The chemical problem at this site on LolA, the outer membrane lipoprotein carrier protein from a Flavobacteriaceae bacterium, was a mixed surface. Aromatic and aliphatic side chains, many on β-strands, lay among carboxylates, amides and loop backbone. A binder had to cover the greasy parts without leaving polar groups stripped of water and unpaired.

The target sequence: MNNNKIKSVLALFFIAIMGFSQSDQRARNLLDQVSEVYASFETMSMTFAYQLDNATEGISQKEEGTILVANDKYKLTIMGIQQLFDGTSIYTIDDLNEEVIVQDESSLDNPLNPLDIFEFHKEGYLLQWDIAQRVSGRDIRYVKLIPTQAESQSKYLLLGIDTASKHLYKIIDLGINGTDTTFTVQEFVSNTPIEPKTFVFDEDKYANYYIDRF

The starting binder, a 123-residue nanobody: QVQLVESGGGLVQAGGSLRLSCAASGSIFITFISGWYRQAPGKERELVAAIDYRGDTNYADSVKGRFTISRDNAKNTVYLQMNSLKPEDTAVYYCNFAVLRLDGVQLRARLYWGKGTPVTVSS

A model of the two together, with the target as the first chain:
């Protein structure tokens, strides 16, 4: 009698613990496949739209940008700002104000990795299988990323993945302060040549800018 | 980390003027929009004025023609010039900056708020 009651109590306890600790395996497998696909590319080029919304404050802003990635280097362009990483230094070039900020990667706590845009699911999130949607002939699967850390600035993220190509389609970030952002990939091209000088800061072109070196 | 410091609040007679300032310090990649909000006791926070990175402005109907928002990009500072003040303008005024940060190569929008500066308009 006592052994059967003890076994039943332990079984319920184990089920409850397991139920609270699991991400959806399909979501993890899909996002792992995305990371592997992006890690296989030698170069990447994309155009994107970035939407910022906060209905309470009456903010709605949409901007378009580009990002180029090659050999652990990148060039990001959005809103008249360029950011270059040449493998050693980060240059933030503001053409509107004619200013450049130069930062050394070695002064940062975390090394820059262009592939991090596709790997943030690795830890710190509970993953859930979410809705599917058909967009312009593509089958998009959404995965919900629920932060597990209390200090997160996001309620959750939604990642839309093209299930055939394993390419990122969209990131929706629902902010804890009512600020939502949407990153949408408009065009994506992989493994085409990018000139190495693309990631090199042109000292002569910006000679008349105010340059602040850190 | 971004910190916002407001200044310029206080007590003023109806019909008077005040100029609020809000300076942002810390690491900012791009500022989309800066704005001023206010909250009177027992009321919800409301937009007063906003200015985006292009310089385009938006005002609440209740302040249009009396208040002017402006921005100094070099100082990362937004201002609110408040003219022809009325007792109903009495509130705590908060600035905000909606900034785009780079977390690794990932774009992250963050909204930062000041602690507020009280404005009292006496009749």

All structures and binding outcomes here were computed, not measured. Numbering is sequential along each chain and follows no antibody scheme. Each trial made one mutation in the incumbent, meaning the best nanobody so far.

Trial 1 was Arg54Ile in CDR2, and predicted affinity stayed about level with the incumbent's. The arginine's salt bridge to target Glu63 gave way to a glancing contact with target Leu96. Gains elsewhere, including a salt bridge from binder Arg110 to target Asp173, may have offset the loss. Arg54 stayed.

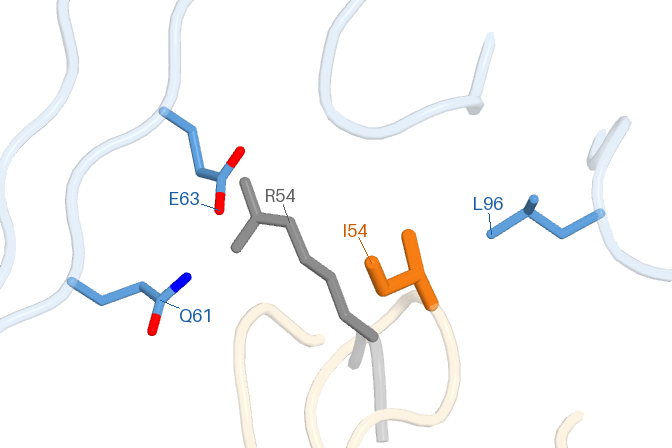
Arg54Ile, with the old side chain in gray, the new one in orange, and target Gln61, Glu63 and Leu96 in blue. Dashes in these pictures mark polar contacts in a single prediction; the text counts only contacts that most of the models share.

With Val105Ile in CDR3, the modelled association seemed to improve. Valine had rested against target Tyr74, Pro114 and Ile117; isoleucine kept the first two and reached Ile67 in place of Ile117. One extra carbon probably filled this hydrophobic patch better while preserving the β-branch. The mutation was carried forward.

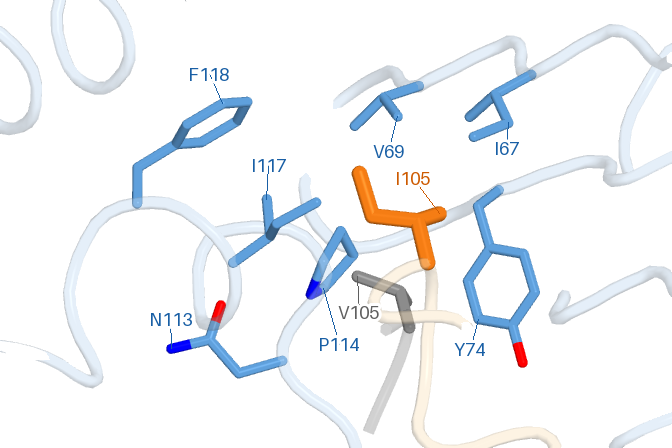
Val105Ile among target Ile67, Tyr74, Pro114 and Ile117.

What Ala98Phe in CDR3 did, basically, was leave predicted binding as it was. Alanine had only grazed target Leu52 and Ile59, whereas the ring lay against both, plus Asn54 and Thr179. Among other changes, binder Tyr37 lost its hydrogen bond to the backbone of target Glu57, so the added packing may have come at a price. Ala98 remained.

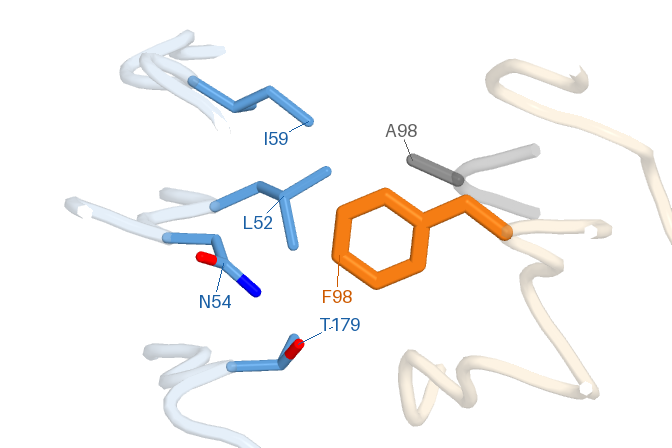
Ala98Phe beside target Leu52, Asn54, Ile59 and Thr179.

Trial 4, Leu111Ile in CDR3, retained the incumbent's computed affinity. Moving the branch point exchanged contact with target Ile59 for Asn54 and Thr179, apparently an even trade between side chains of equal size. Leucine was kept.

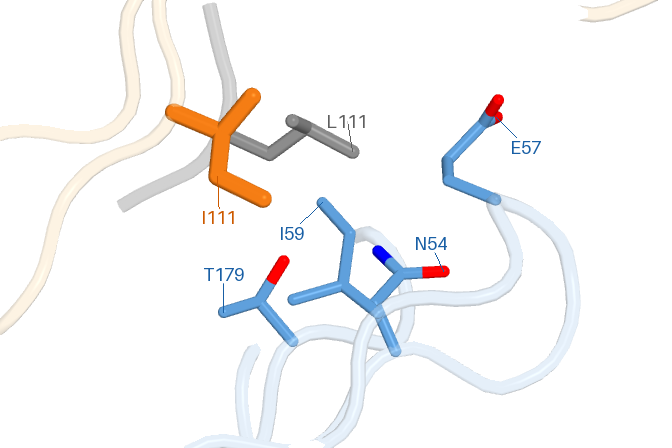
Leu111Ile near target Asn54, Ile59 and Thr179.

With Tyr53Trp in CDR2, the predicted association improved greatly. Tyrosine had hydrogen-bonded to target Glu63 and packed against both it and Met79. Tryptophan did all that and also reached target Leu96. The likely advantage was that an indole offers a broader nonpolar face while still carrying a donor for the carboxylate. This became the incumbent.

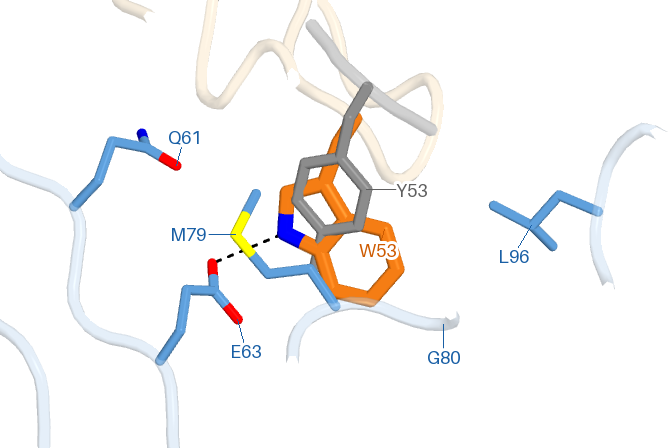
Tyr53Trp with target Glu63, Met79 and Leu96.

What Leu102Tyr in CDR3 did was sharply reduce predicted binding. Leucine had made a hydrogen bond through its backbone to target Gln83. Tyrosine also bonded to Gln83 and touched target Leu112, but binder Ile105 lost target Tyr74 and Pro114 while picking up Phe120. The bulkier ring may have pulled the loop out of its hydrophobic seat, and the mutation was dropped.

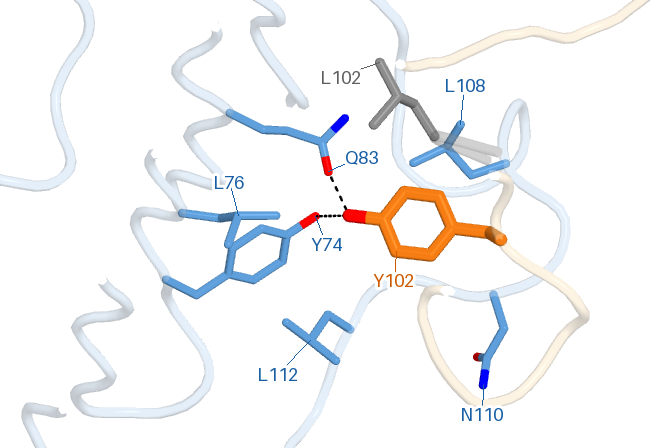
Leu102Tyr, with the old binder laid onto the new pose, near target Tyr74, Gln83 and Leu112.

Trial 7 put Leu102Arg at the same position, and computed affinity fell below the incumbent's. Arginine bonded to the backbone of target Asn110 in place of the link to Gln83, and binder Ile105 again lost target Tyr74. Both replacements suggested that a larger, more polar residue here unsettled the neighboring packing. Leu102 stayed.

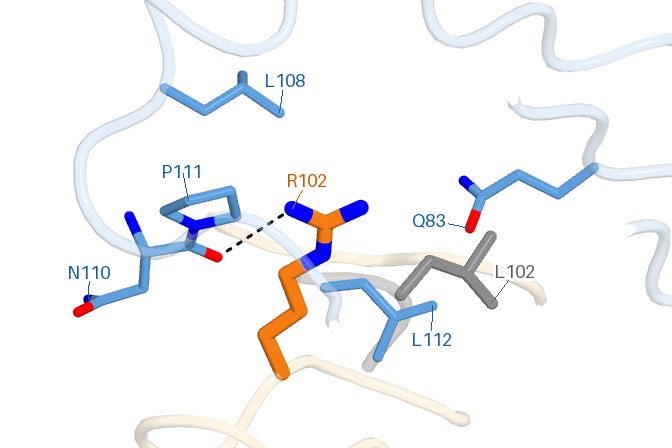
Leu102Arg, with the old binder laid onto the new pose, near target Gln83, Asn110 and Leu112.

With Leu111Val in CDR3, the modelled association seemed to deteriorate. Valine gave up target Ile59 and touched only Thr179. Isoleucine had also left Ile59 but had reached target Asn54 as well, so valine was probably too short to make up the difference. The incumbent stood.

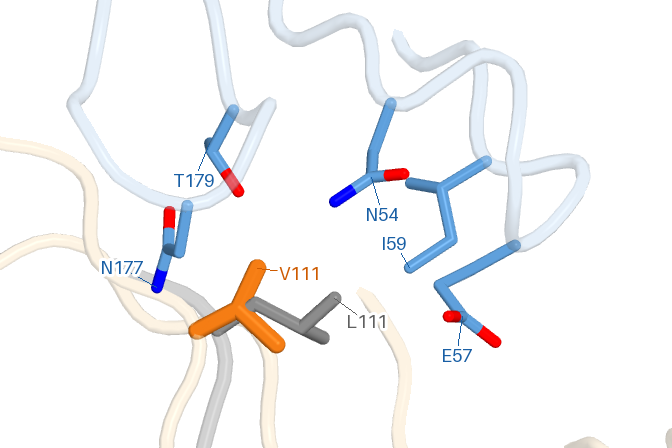
Leu111Val beside target Asn54, Ile59 and Thr179.

What Ala109Asn in CDR3 did was cut predicted binding severely. Alanine had nestled against target Tyr50 and hydrogen-bonded to it through the binder backbone. Asparagine lost both interactions and met target Thr181 instead. The nanobody shifted, and the salt bridge from its framework Arg45 to target Glu57 broke. There was probably too little room for the amide, and Ala109 was kept.

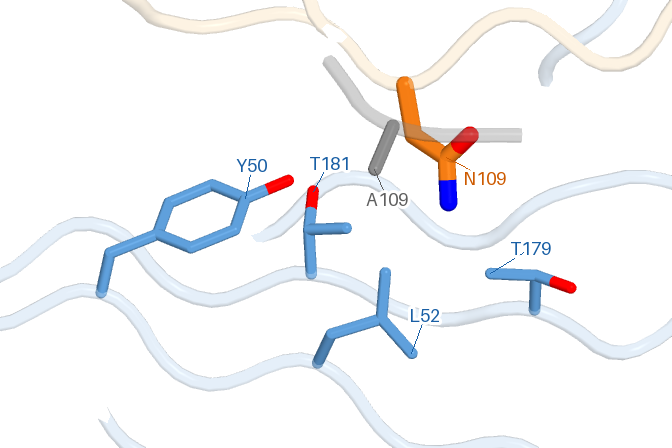
Ala109Asn among target Tyr50, Leu52, Thr179 and Thr181.

Trial 10, Phe32Tyr in CDR1, left computed affinity far below the incumbent's. Phenylalanine had contacted target Tyr50, Leu52, Gln61, Glu63 and Met79. Tyrosine held all but Tyr50, yet the binder moved, and its Ile30, Ile33 and Ile105 each lost a contact. A hydroxyl needs both space and a partner, and this enclosed position may have offered neither. The mutation was discarded.

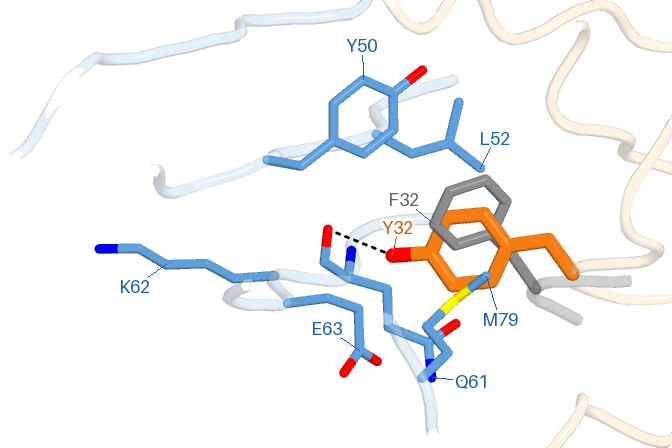
Phe32Tyr with target Tyr50, Leu52, Gln61, Glu63 and Met79.

With Ala109Asp in CDR3, the predicted association deteriorated badly. The complex could not be modelled reliably, so there were no new contacts to compare with alanine's hold on target Tyr50. Crowding and the cost of burying a charge were plausible causes, but only on general chemical grounds. Alanine remained.

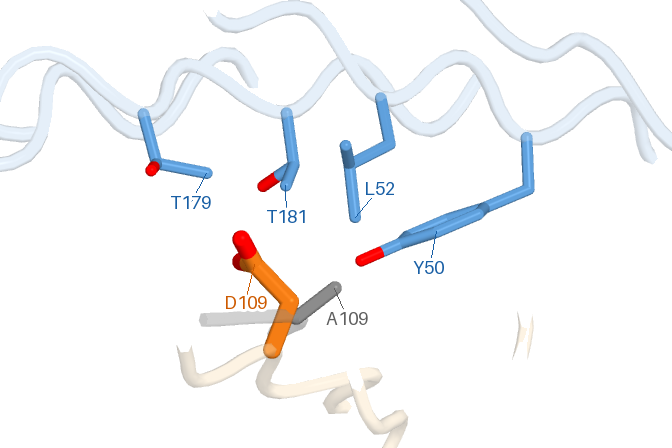
Ala109Asp near target Tyr50, Leu52, Thr179 and Thr181.

What Ile30Arg in CDR1 did was give predicted binding a large boost. Arginine preserved isoleucine's packing against target Met79 and Ile81, added Leu96, hydrogen-bonded to the backbone of Met79 and Gly80, and formed a salt bridge with Asp94. Its aliphatic stem apparently did the old job while its charged tip satisfied nearby polar groups. Next door, binder Phe29 gained target Ile81, Gln83 and Thr92, although binder Ile28 and Leu107 lost contacts. The mutation was carried forward.

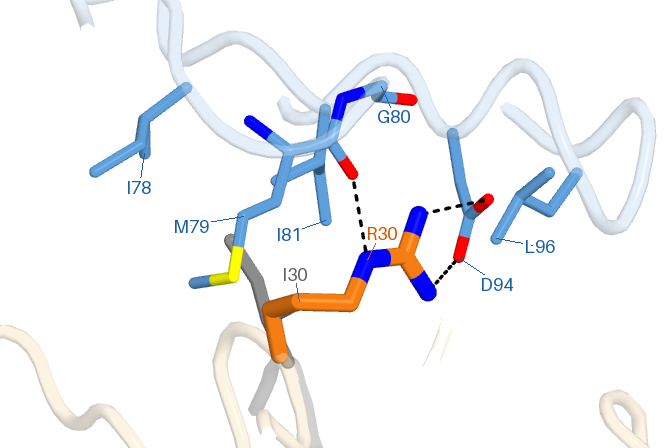
Ile30Arg among target Met79, Gly80, Ile81, Asp94 and Leu96.

Trial 13, Ile33Arg in CDR1, roughly matched the incumbent's computed affinity. The side chain went from touching target Gln61 to touching Ile59, while the backbone of binder Phe32 gained a hydrogen bond to that glutamine. This arginine found no salt bridge, which may explain why its charge bought nothing. Ile33 stayed.

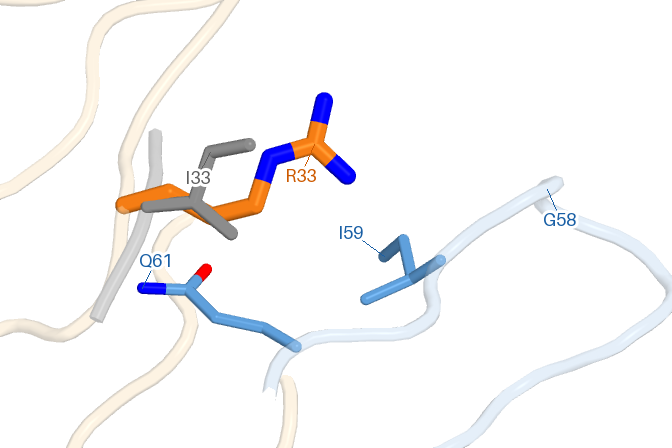
Ile33Arg beside target Gly58, Ile59 and Gln61.

With Ala109Ile in CDR3, the modelled association seemed to weaken greatly. Isoleucine kept both interactions with target Tyr50 and added Leu52, so the local contacts did not explain the result. Changes elsewhere were mixed, including loss of the bond from binder Arg30 to target Gly80. Since amide, acid and hydrocarbon had all fared poorly here, size was the likeliest common cause. The mutation was dropped.

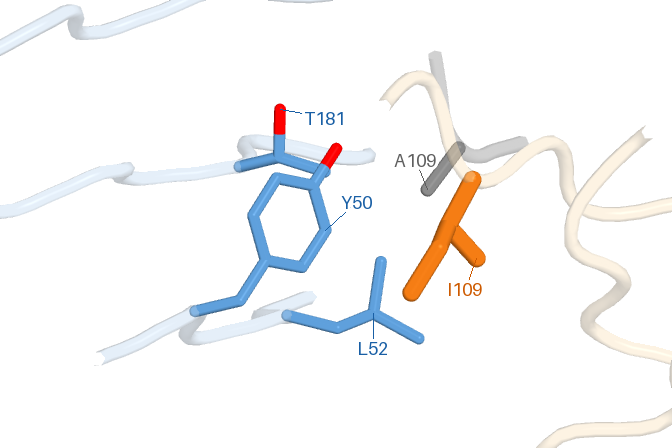
Ala109Ile with target Tyr50, Leu52 and Thr181.

What Leu107Phe in CDR3 did, basically, was leave expected binding unchanged. The ring kept leucine's contacts with target Phe48, Tyr50 and Phe183 and added Leu76. Losses elsewhere, including the bond from binder Arg30 to target Gly80, may have cancelled that gain. Leucine was kept.

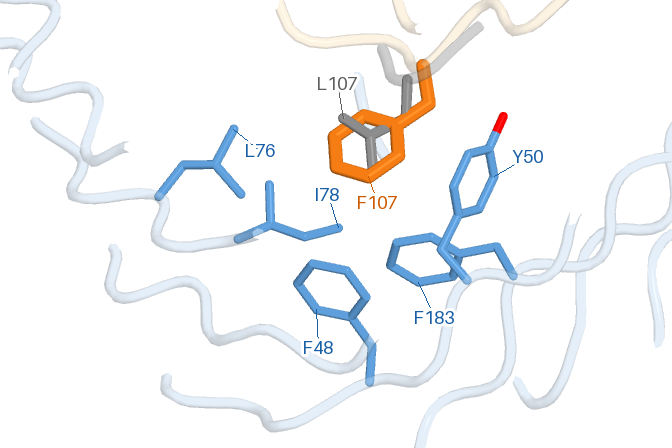
Leu107Phe among target Phe48, Tyr50, Leu76 and Phe183.

The best design overall was Ile30Arg + Tyr53Trp + Val105Ile, predicted to bind far better than the starting nanobody.

Its sequence: QVQLVESGGGLVQAGGSLRLSCAASGSIFRTFISGWYRQAPGKERELVAAIDWRGDTNYADSVKGRFTISRDNAKNTVYLQMNSLKPEDTAVYYCNFAVLRLDGIQLRARLYWGKGTPVTVSS

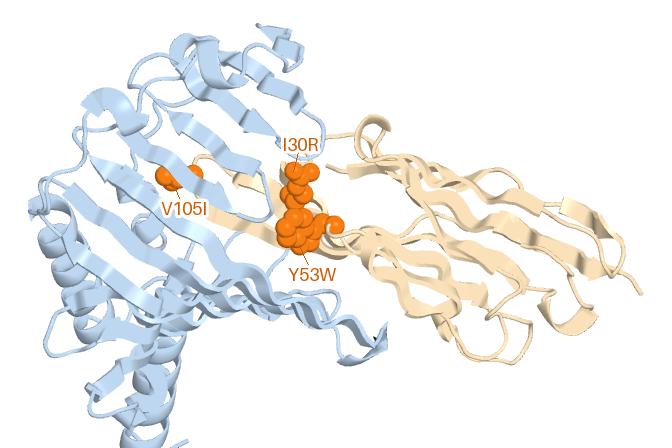
The whole final complex, with the target in pale blue, the binder in pale orange, and the side chains from Ile30Arg + Tyr53Trp + Val105Ile as orange spheres.

For this target, the predictions most favored side chains that combined nonpolar packing with a donor for a nearby carboxylate. Binder Arg30 and Trp53 both covered target Met79 and Leu96 while pairing with Asp94 and Glu63, respectively. In CDR3, they favored isoleucine over valine at 105, against target Tyr74 and Pro114. Leucine or phenylalanine served at binder position 107 among the target's aromatic rings, and leucine or isoleucine at 111.

The predictions also favored keeping binder Phe32 and the small Ala109 against target Tyr50, and binder Leu102 beside target Gln83. The changes to avoid were a hydroxyl on the ring at 32, added bulk at 109, large polar residues at 102 and a shorter side chain at 111. Extra aromatic surface at 98 or 107, or an unpaired charge at 33, brought no predicted gain, so a new contact had to be weighed against whatever the rest of the interface gave up.